# Nanobody variants against a Bacteroidaceae S24/S26 peptidase domain

The surface this nanobody covers is a patch of β-strands and adjoining loops, where hydrophobic side chains lie among acidic and polar ones. It belongs to a peptidase S24/S26A/S26B/S26C domain-containing protein from Bacteroidaceae.

Target sequence: MKTNLLAFKVTGDSMDDGTRSSFEPGDKLIVQPFSIGDFRNSIGNDLNSFWVIEMKKGVLVRQIVEYANDTIKCHPLNSSEQYTDTFIEIENIVKMYRVMQLQRKPIRYGE

Starting nanobody: EVQLVESGGGVVQPGGSLRLSCAASGFTFSSYVMYWYRQAAGIERELIAAISSSGSTWYVDSVKGRFTISRDNSENTMYLQMNSLRAEDTGLYYCARDDGDLRHNGGYEGSGKSWGQGTLVTVSS

Predicted structure:
Amino acid sequence: MKTNLLAFKVTGDSMDDGTRSSFEPGDKLIVQPFSIGDFRNSIGNDLNSFWVIEMKKGVLVRQIVEYANDTIKCHPLNSSEQYTDTFIEIENIVKMYRVMQLQRKPIRYGE
Amino acid sequence: EVQLVESGGGVVQPGGSLRLSCAASGFTFSSYVMYWYRQAAGIERELIAAISSSGSTWYVDSVKGRFTISRDNSENTMYLQMNSLRAEDTGLYYCARDDGDLRHNGGYEGSGKSWGQGTLVTVSS
Repeated sequence: MKTNLLAFKVTGDSMDDGTRSSFEPGDKLIVQPFSIGDFRNSIGNDLNSFWVIEMKKGVLVRQIVEYANDTIKCHPLNSSEQYTDTFIEIENIVKMYRVMQLQRKPIRYGE
Repeated sequence: EVQLVESGGGVVQPGGSLRLSCAASGFTFSSYVMYWYRQAAGIERELIAAISSSGSTWYVDSVKGRFTISRDNSENTMYLQMNSLRAEDTGLYYCARDDGDLRHNGGYEGSGKSWGQGTLVTVSS
């Protein structure tokens, strides 16, 4: 099994839809890095999976729901109107990290 | 300052055509994916078409084959050619650009889109 997994801390709420399977601020994501070449070769058979997307401007976490013409359609799980689907051309991506596991702090009373 | 100004809306009979324009300013237009949305009364905005910086297009199923998105990067203008219009196409049509700030707190906040004020399309007999 892979020994090169990395951890990513979720800092925004764009992937928080209120369900147990969504990502909340403070969650830890265990991710597998992909080269751009490996990503291109695999994403067409891995739609609706969750990714940390590294771009020159920064990093975002999204569900990838469509792939065509070297472009991905990225979906935020949070349904509030401030979050909308976006299209990202793969040539603008520095690195992709596939989310493999979600690790979350226990719920505490009064917090 | 980002500005998006839609034009070309109007009243048309079912089966008719309209061509919408979106004049953009205040940013490097050629570098952005651009979007058309529409909004019928009492309903949230619906994404109907997108065009990448390289010219690749996407359409929602309800408009495929009838609507064509295009862009002219030299004129900083995006277009929506709407053919075979139907009553259900009636609504306010917005162009949009992604407005996200990718540097927020080591992750991406995703602040949504910058919007124009919209242009009204009415399809009625």

All structures and effects on binding here are a prediction model's presumably reasonable guesses, not measurements. Numbering is sequential along each chain and follows no antibody scheme.

At the start, binder residues V33, Y35, A50 and W58 gather around target F87, while CDR2 serines hydrogen-bond to target E89. CDR3 reaches from target M55 and L60 to the loop around T84. Each trial is made on the best design so far, the baseline, and compared with it.

## Trial 1: K113V

In CDR3, K113 lies against target T84 and hydrogen-bonds to it and to the D85 backbone. With valine, predicted affinity decreases sharply. The model cannot place the variant confidently, plausibly because a short, nonpolar side chain can make neither bond.

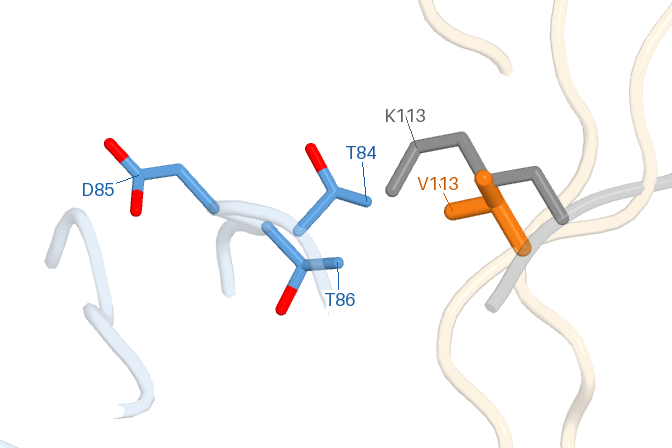
K113V beside target T84, D85 and T86, with the old side chain gray, the new one orange and target residues blue. Throughout, dashed lines are the polar contacts of just the one model drawn; only those that persist from model to model count as bonds in the text.

## Trial 2: Y108D

Aspartate replaces a CDR3 tyrosine that rests on target L60. The variant ranks about level and is not kept. D108 touches target L60 and V61, which suggests that the aromatic ring is dispensable.

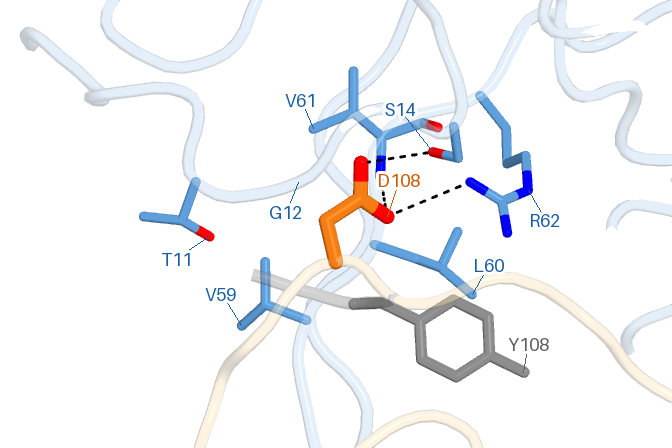
Y108D with target residues including V59, L60, V61 and R62.

## Trial 3: L102Q

L102 in CDR3 sits against target M55, K57, G58 and L60. Glutamine ranks higher and enters the baseline. It holds no steady contact in this prediction, so the contacts do not explain the gain.

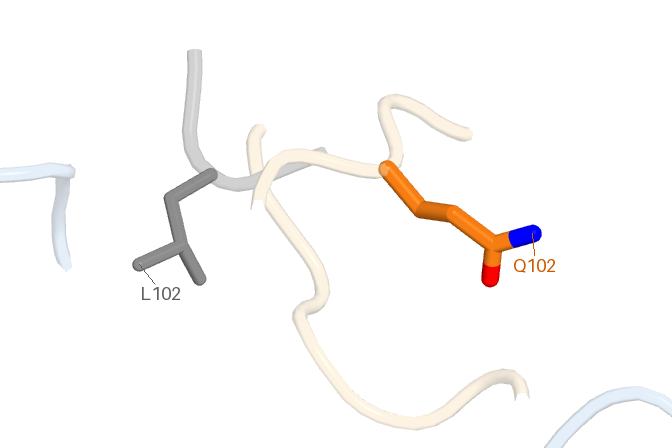
L102Q, with the old binder laid onto the new pose and no target residue near enough to draw.

## Trial 4: N105L

N105, also in CDR3, has no lasting contact with the target. The leucine variant is far less likely to bind, by the model. L105 only grazes target V59, so the cost may lie in an altered loop shape or an exposed hydrophobic group.

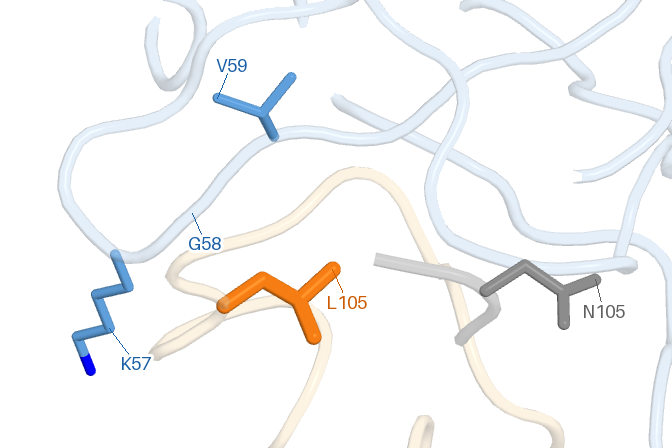
N105L near target K57, G58 and V59, with the old binder superposed on the new pose.

## Trial 5: K113Y

Tyrosine takes the place of the lysine that bonds to target T84 and the D85 backbone. It is predicted to be severely damaging, and no reliable binding pose emerges. A hydroxyl on a rigid ring apparently cannot stand in for a charged amine on a flexible chain.

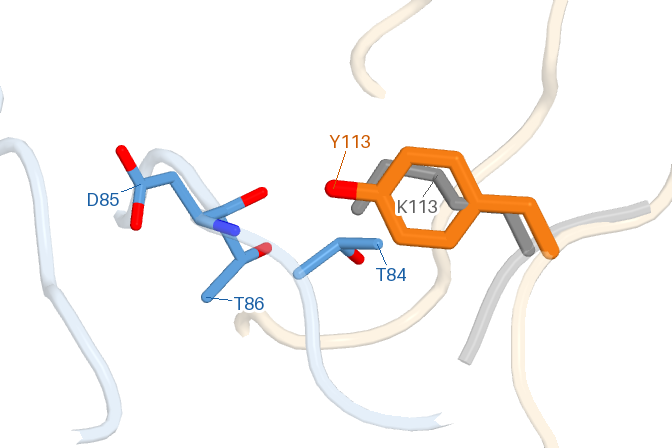
K113Y laid onto the earlier pose, beside target T84, D85 and T86.

## Trial 6: T57P

T57 in CDR2 only brushes target N69. Predicted affinity increases with proline, which is carried forward.

P57 has no steady contact itself, but the interface around it shifts. Binder S56 now meets target N69, V33 gains packing against F87, and the S53 backbone bonds to E89, while S52 and S54 lose their bonds to E89. Proline restricts the backbone and may settle CDR2 into a more suitable shape.

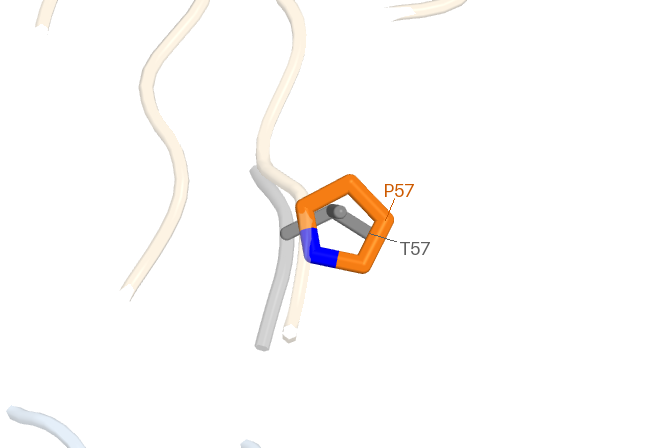
T57P, with no target residue close enough to show.

## Trial 7: S52N/Q102W

In the current baseline, S52 of CDR2 leans on target E89, and Q102 on target K57. The double mutant is superior by the score and becomes the baseline.

N52 keeps the E89 contact and adds a hydrogen bond to target T71, and binder V33 also reaches E89. W102 spreads over target M55, L60, T86 and I88, a largely hydrophobic patch suited to a broad indole ring. Either mutation could account for the gain, since neither is tested alone.

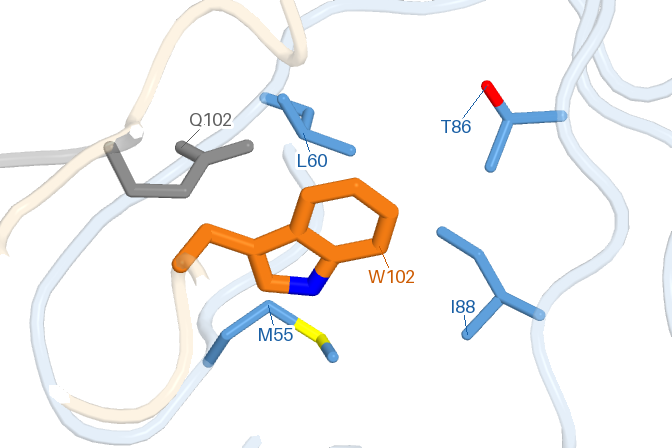
Q102W against target M55, L60, T86 and I88, with the old binder laid onto the new pose.

## Trial 8: W102L/H104P

W102 covers that hydrophobic patch, while nearby H104 just reaches target K57. The pair is predicted to be tolerated, and the baseline stands. Neither new residue keeps a steady contact. The tryptophan's packing may therefore be dispensable, unless the proline compensates for its loss.

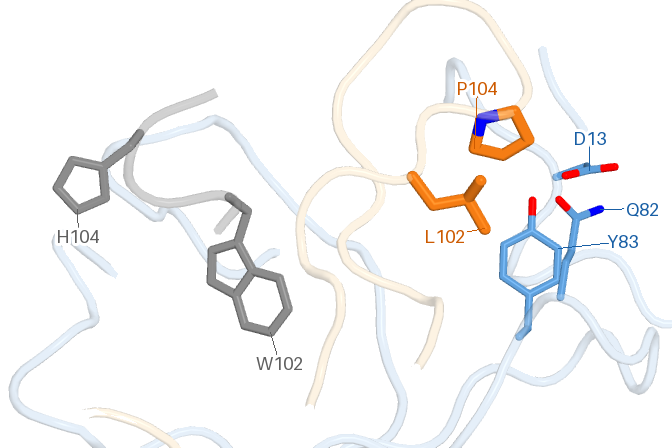
W102L/H104P with target D13, Q82 and Y83, the old binder superposed on the new pose.

## Trial 9: Y35R

Y35 in CDR1 both presses against target F87 and hydrogen-bonds to its backbone. Arginine ranks far lower, and the model finds no convincing pose. A flexible, charged side chain probably fits poorly into the cluster around the target's phenyl ring.

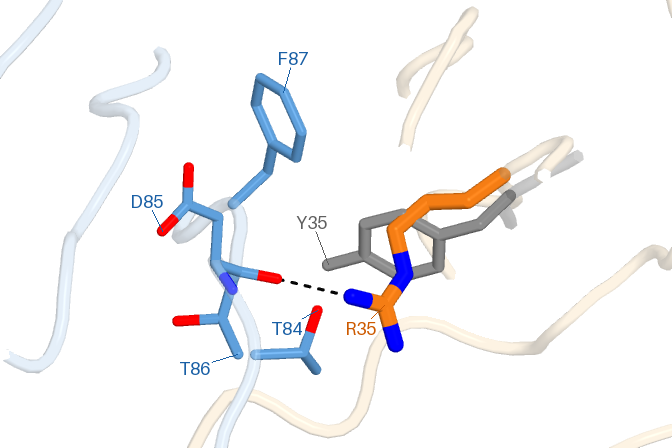
Y35R beside target T84, D85, T86 and F87.

## Trial 10: G112Q

G112 in CDR3 makes a main-chain hydrogen bond with the backbone of target Q82. Glutamine leaves predicted affinity about the same and is not adopted. Q112 only skims Q82, but the backbone of binder S111 gains a bond to target T84 and W102 reaches K57, perhaps offsetting the loss.

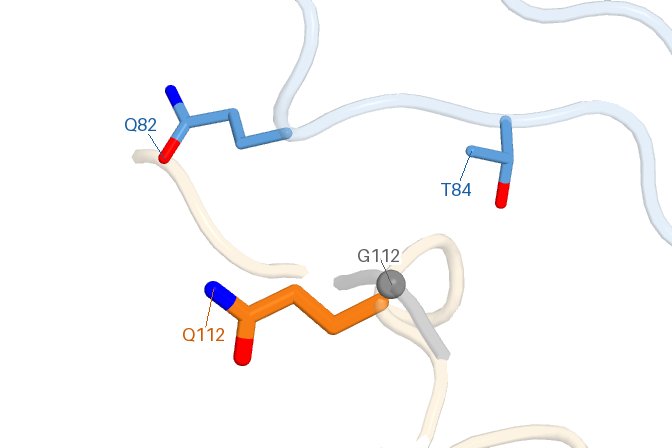
G112Q near target Q82 and T84.

## Trial 11: Y108F

This mutation removes the hydroxyl from Y108, which now lightly touches target V59 and L60. The ranking hardly moves, and tyrosine stays. F108 sits more firmly on both residues while binder W102 loses target I88, so the changes may cancel.

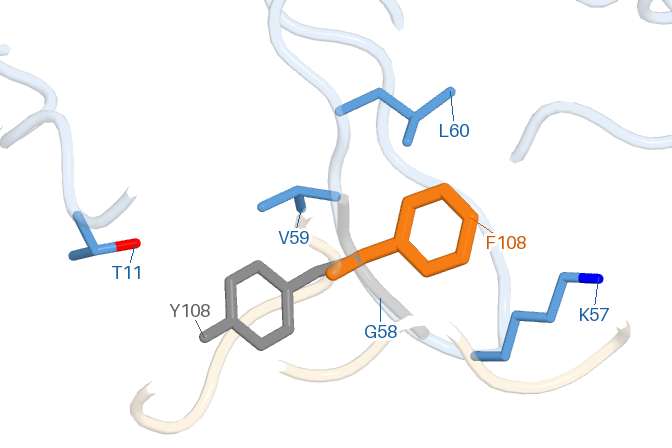
Y108F with target T11, K57, G58, V59 and L60.

## Trial 12: N52S/W58R

In CDR2, N52 bonds to target T71 and touches E89, while W58 bonds to E66 and lies against E66, K73 and F87. Replacing both is predicted to be highly damaging, and the pose becomes uncertain. Earlier baselines dock with serine at 52, so suspicion falls on losing the tryptophan, though this trial does not separate the two.

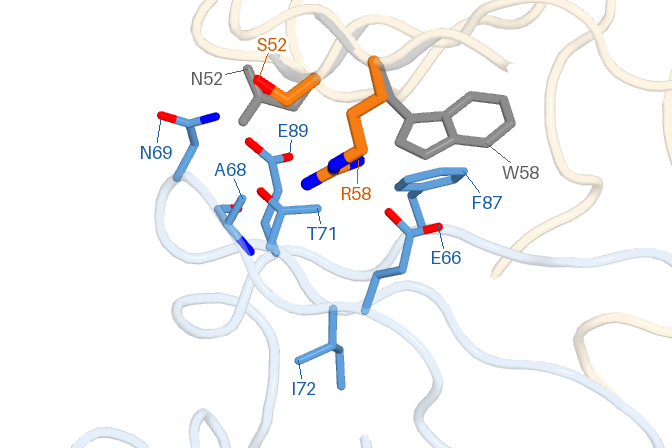
N52S/W58R laid onto the earlier pose, with target residues including E66, T71, F87 and E89.

## Trial 13: S56R/G112K

S56 rests on target N69, and G112 pairs with the backbone of target Q82. The variant is far inferior by the score.

R56 and K112 touch the same partners, but the backbone bond is gone. Binder S111 gains a bond to target R62, and W102 trades I88 for K57. Glutamine at 112 loses the same backbone bond without penalty, so added bulk at 56 or positive charge at either site seems a likelier cause.

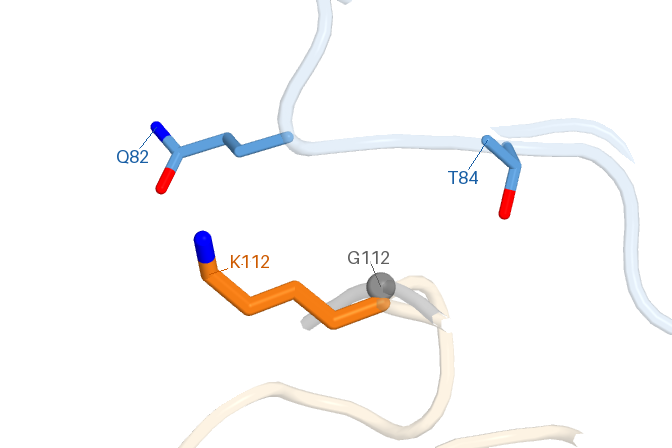
G112K beside target Q82 and T84.

## Trial 14: W58R/Y108N

W58 spans target E66, K73 and F87, whereas Y108 merely brushes V59 and L60. By the model, this pair is much less likely to bind, and it yields no trustworthy pose. Position 108 tolerates aspartate and phenylalanine, and both variants carrying W58R fare badly. That points to W58R without isolating it.

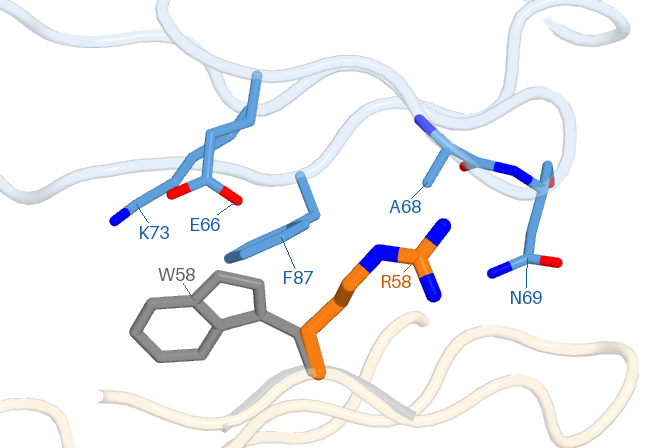
W58R laid onto the earlier pose, among target E66, A68, N69, K73 and F87.

## Trial 15: K113L

Leucine offers an aliphatic chain without the amine of K113, the partner of target T84 and D85. Predicted affinity decreases steeply.

L113 still lies on T84 but makes neither hydrogen bond. Binder Y35 gains contact with target T86, Y37 bonds to T84, and W102 shifts from I88 to K57, all without rescuing the design. Taken with valine and tyrosine, this suggests that the site needs the lysine's bonds or its charge.

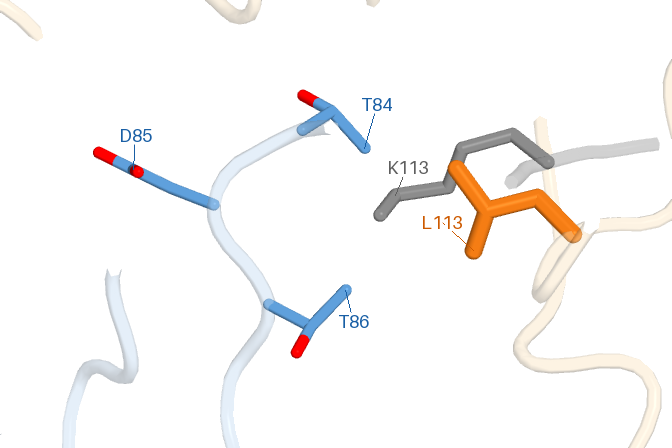
K113L against target T84, D85 and T86.

## Trial 16: Y35H

A smaller ring replaces the tyrosine that holds target F87 by packing and a backbone hydrogen bond. The variant ranks much lower.

H35 still touches F87, joined by binder L47, but the bond is lost, presumably because histidine is too short. Binder W102 also comes off target M55 and I88, and K113 loses its packing on T84.

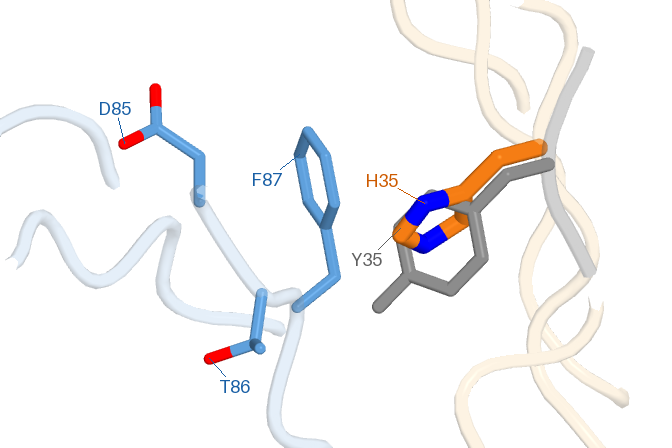
Y35H next to target D85, T86 and F87.

## Trial 17: Y35W/Y108I

Two tyrosines change here: Y35, bonded to the target F87 backbone, and Y108, at the edge of V59 and L60. The combination is predicted to be very damaging, with no dependable placement on the target. Tryptophan is bulkier than tyrosine and lacks its hydroxyl, which fits the other losses at 35, although Y108I may contribute.

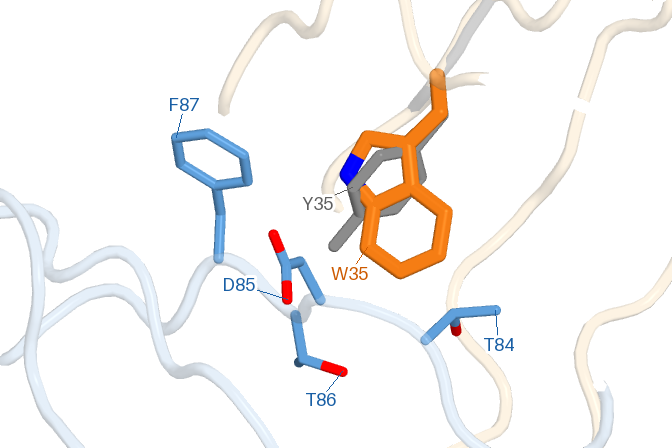
Y35W laid onto the earlier pose, beside target T84, D85, T86 and F87.

## Trial 18: R103D

R103 in CDR3 forms a backbone-to-backbone hydrogen bond with target K57. Reversing its charge is predicted to be neutral, and the baseline is unchanged. D103 loses the bond and grazes target G58 and V59, while binder W102 picks up K57. Neither that bond nor the positive charge appears essential.

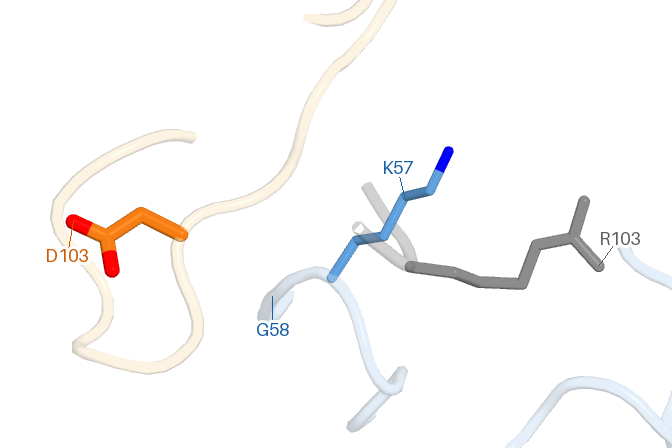
R103D near target K57 and G58, with the old binder laid onto the new pose.

## Trial 19: G106N/G112I

Of these CDR3 glycines, G106 has no steady partner and G112 bonds to the target Q82 backbone. The variant ranks alongside the baseline and is not kept. N106 also finds no partner, I112 lightly touches Q82, and binder W102 exchanges target I88 for K57. Both positions seem to have room for a side chain.

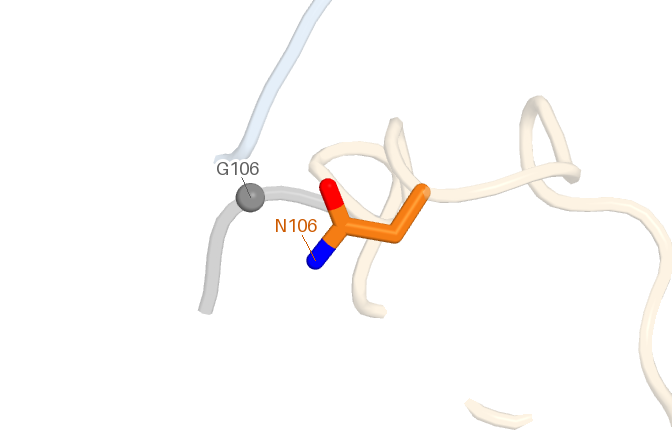
G106N, with the old binder superposed on the new pose and no target residue near enough to draw.

## The best design: S52N/T57P/L102W

The baseline set in trial 7 is the best overall. It ranks far higher than the start, and its interface is predicted with confidence.

Final nanobody: EVQLVESGGGVVQPGGSLRLSCAASGFTFSSYVMYWYRQAAGIERELIAAINSSGSPWYVDSVKGRFTISRDNSENTMYLQMNSLRAEDTGLYYCARDDGDWRHNGGYEGSGKSWGQGTLVTVSS

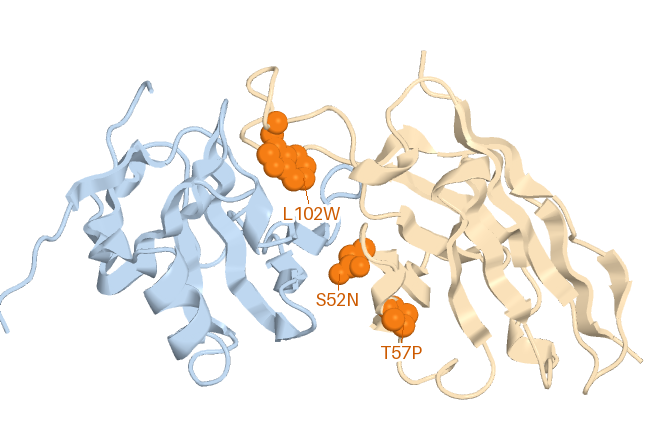
The final complex, with the target pale blue, the binder pale orange and the side chains of S52N/T57P/L102W as orange spheres.

## What this target wants from a binder

The predictions favor a binder that grips the target from T84 to E89, engaging backbone as well as side chains. They call for tyrosine at binder position 35, to pack against target F87 and bond to its backbone, and lysine at 113, to bond to T84 and D85. Tryptophan at 58 appears to complete the cluster around F87, though that evidence comes from double mutants.

In CDR2, the model prefers proline at 57, probably for loop shape. Asparagine at 52 and tryptophan at 102 are favored as a pair, but hydrophobic packing at 102 is no clear requirement, since glutamine outranks leucine there. Binder positions 103, 104, 106, 108 and 112 each accept some substitution without predicted gain.

The predictions argue against replacing binder Y35, K113 or W58, putting leucine at 105, or introducing long basic side chains at 56 and 112 together. At 35 and 113 especially, they favor keeping the hydrogen bonds, because variants that retain only the packing rank far lower.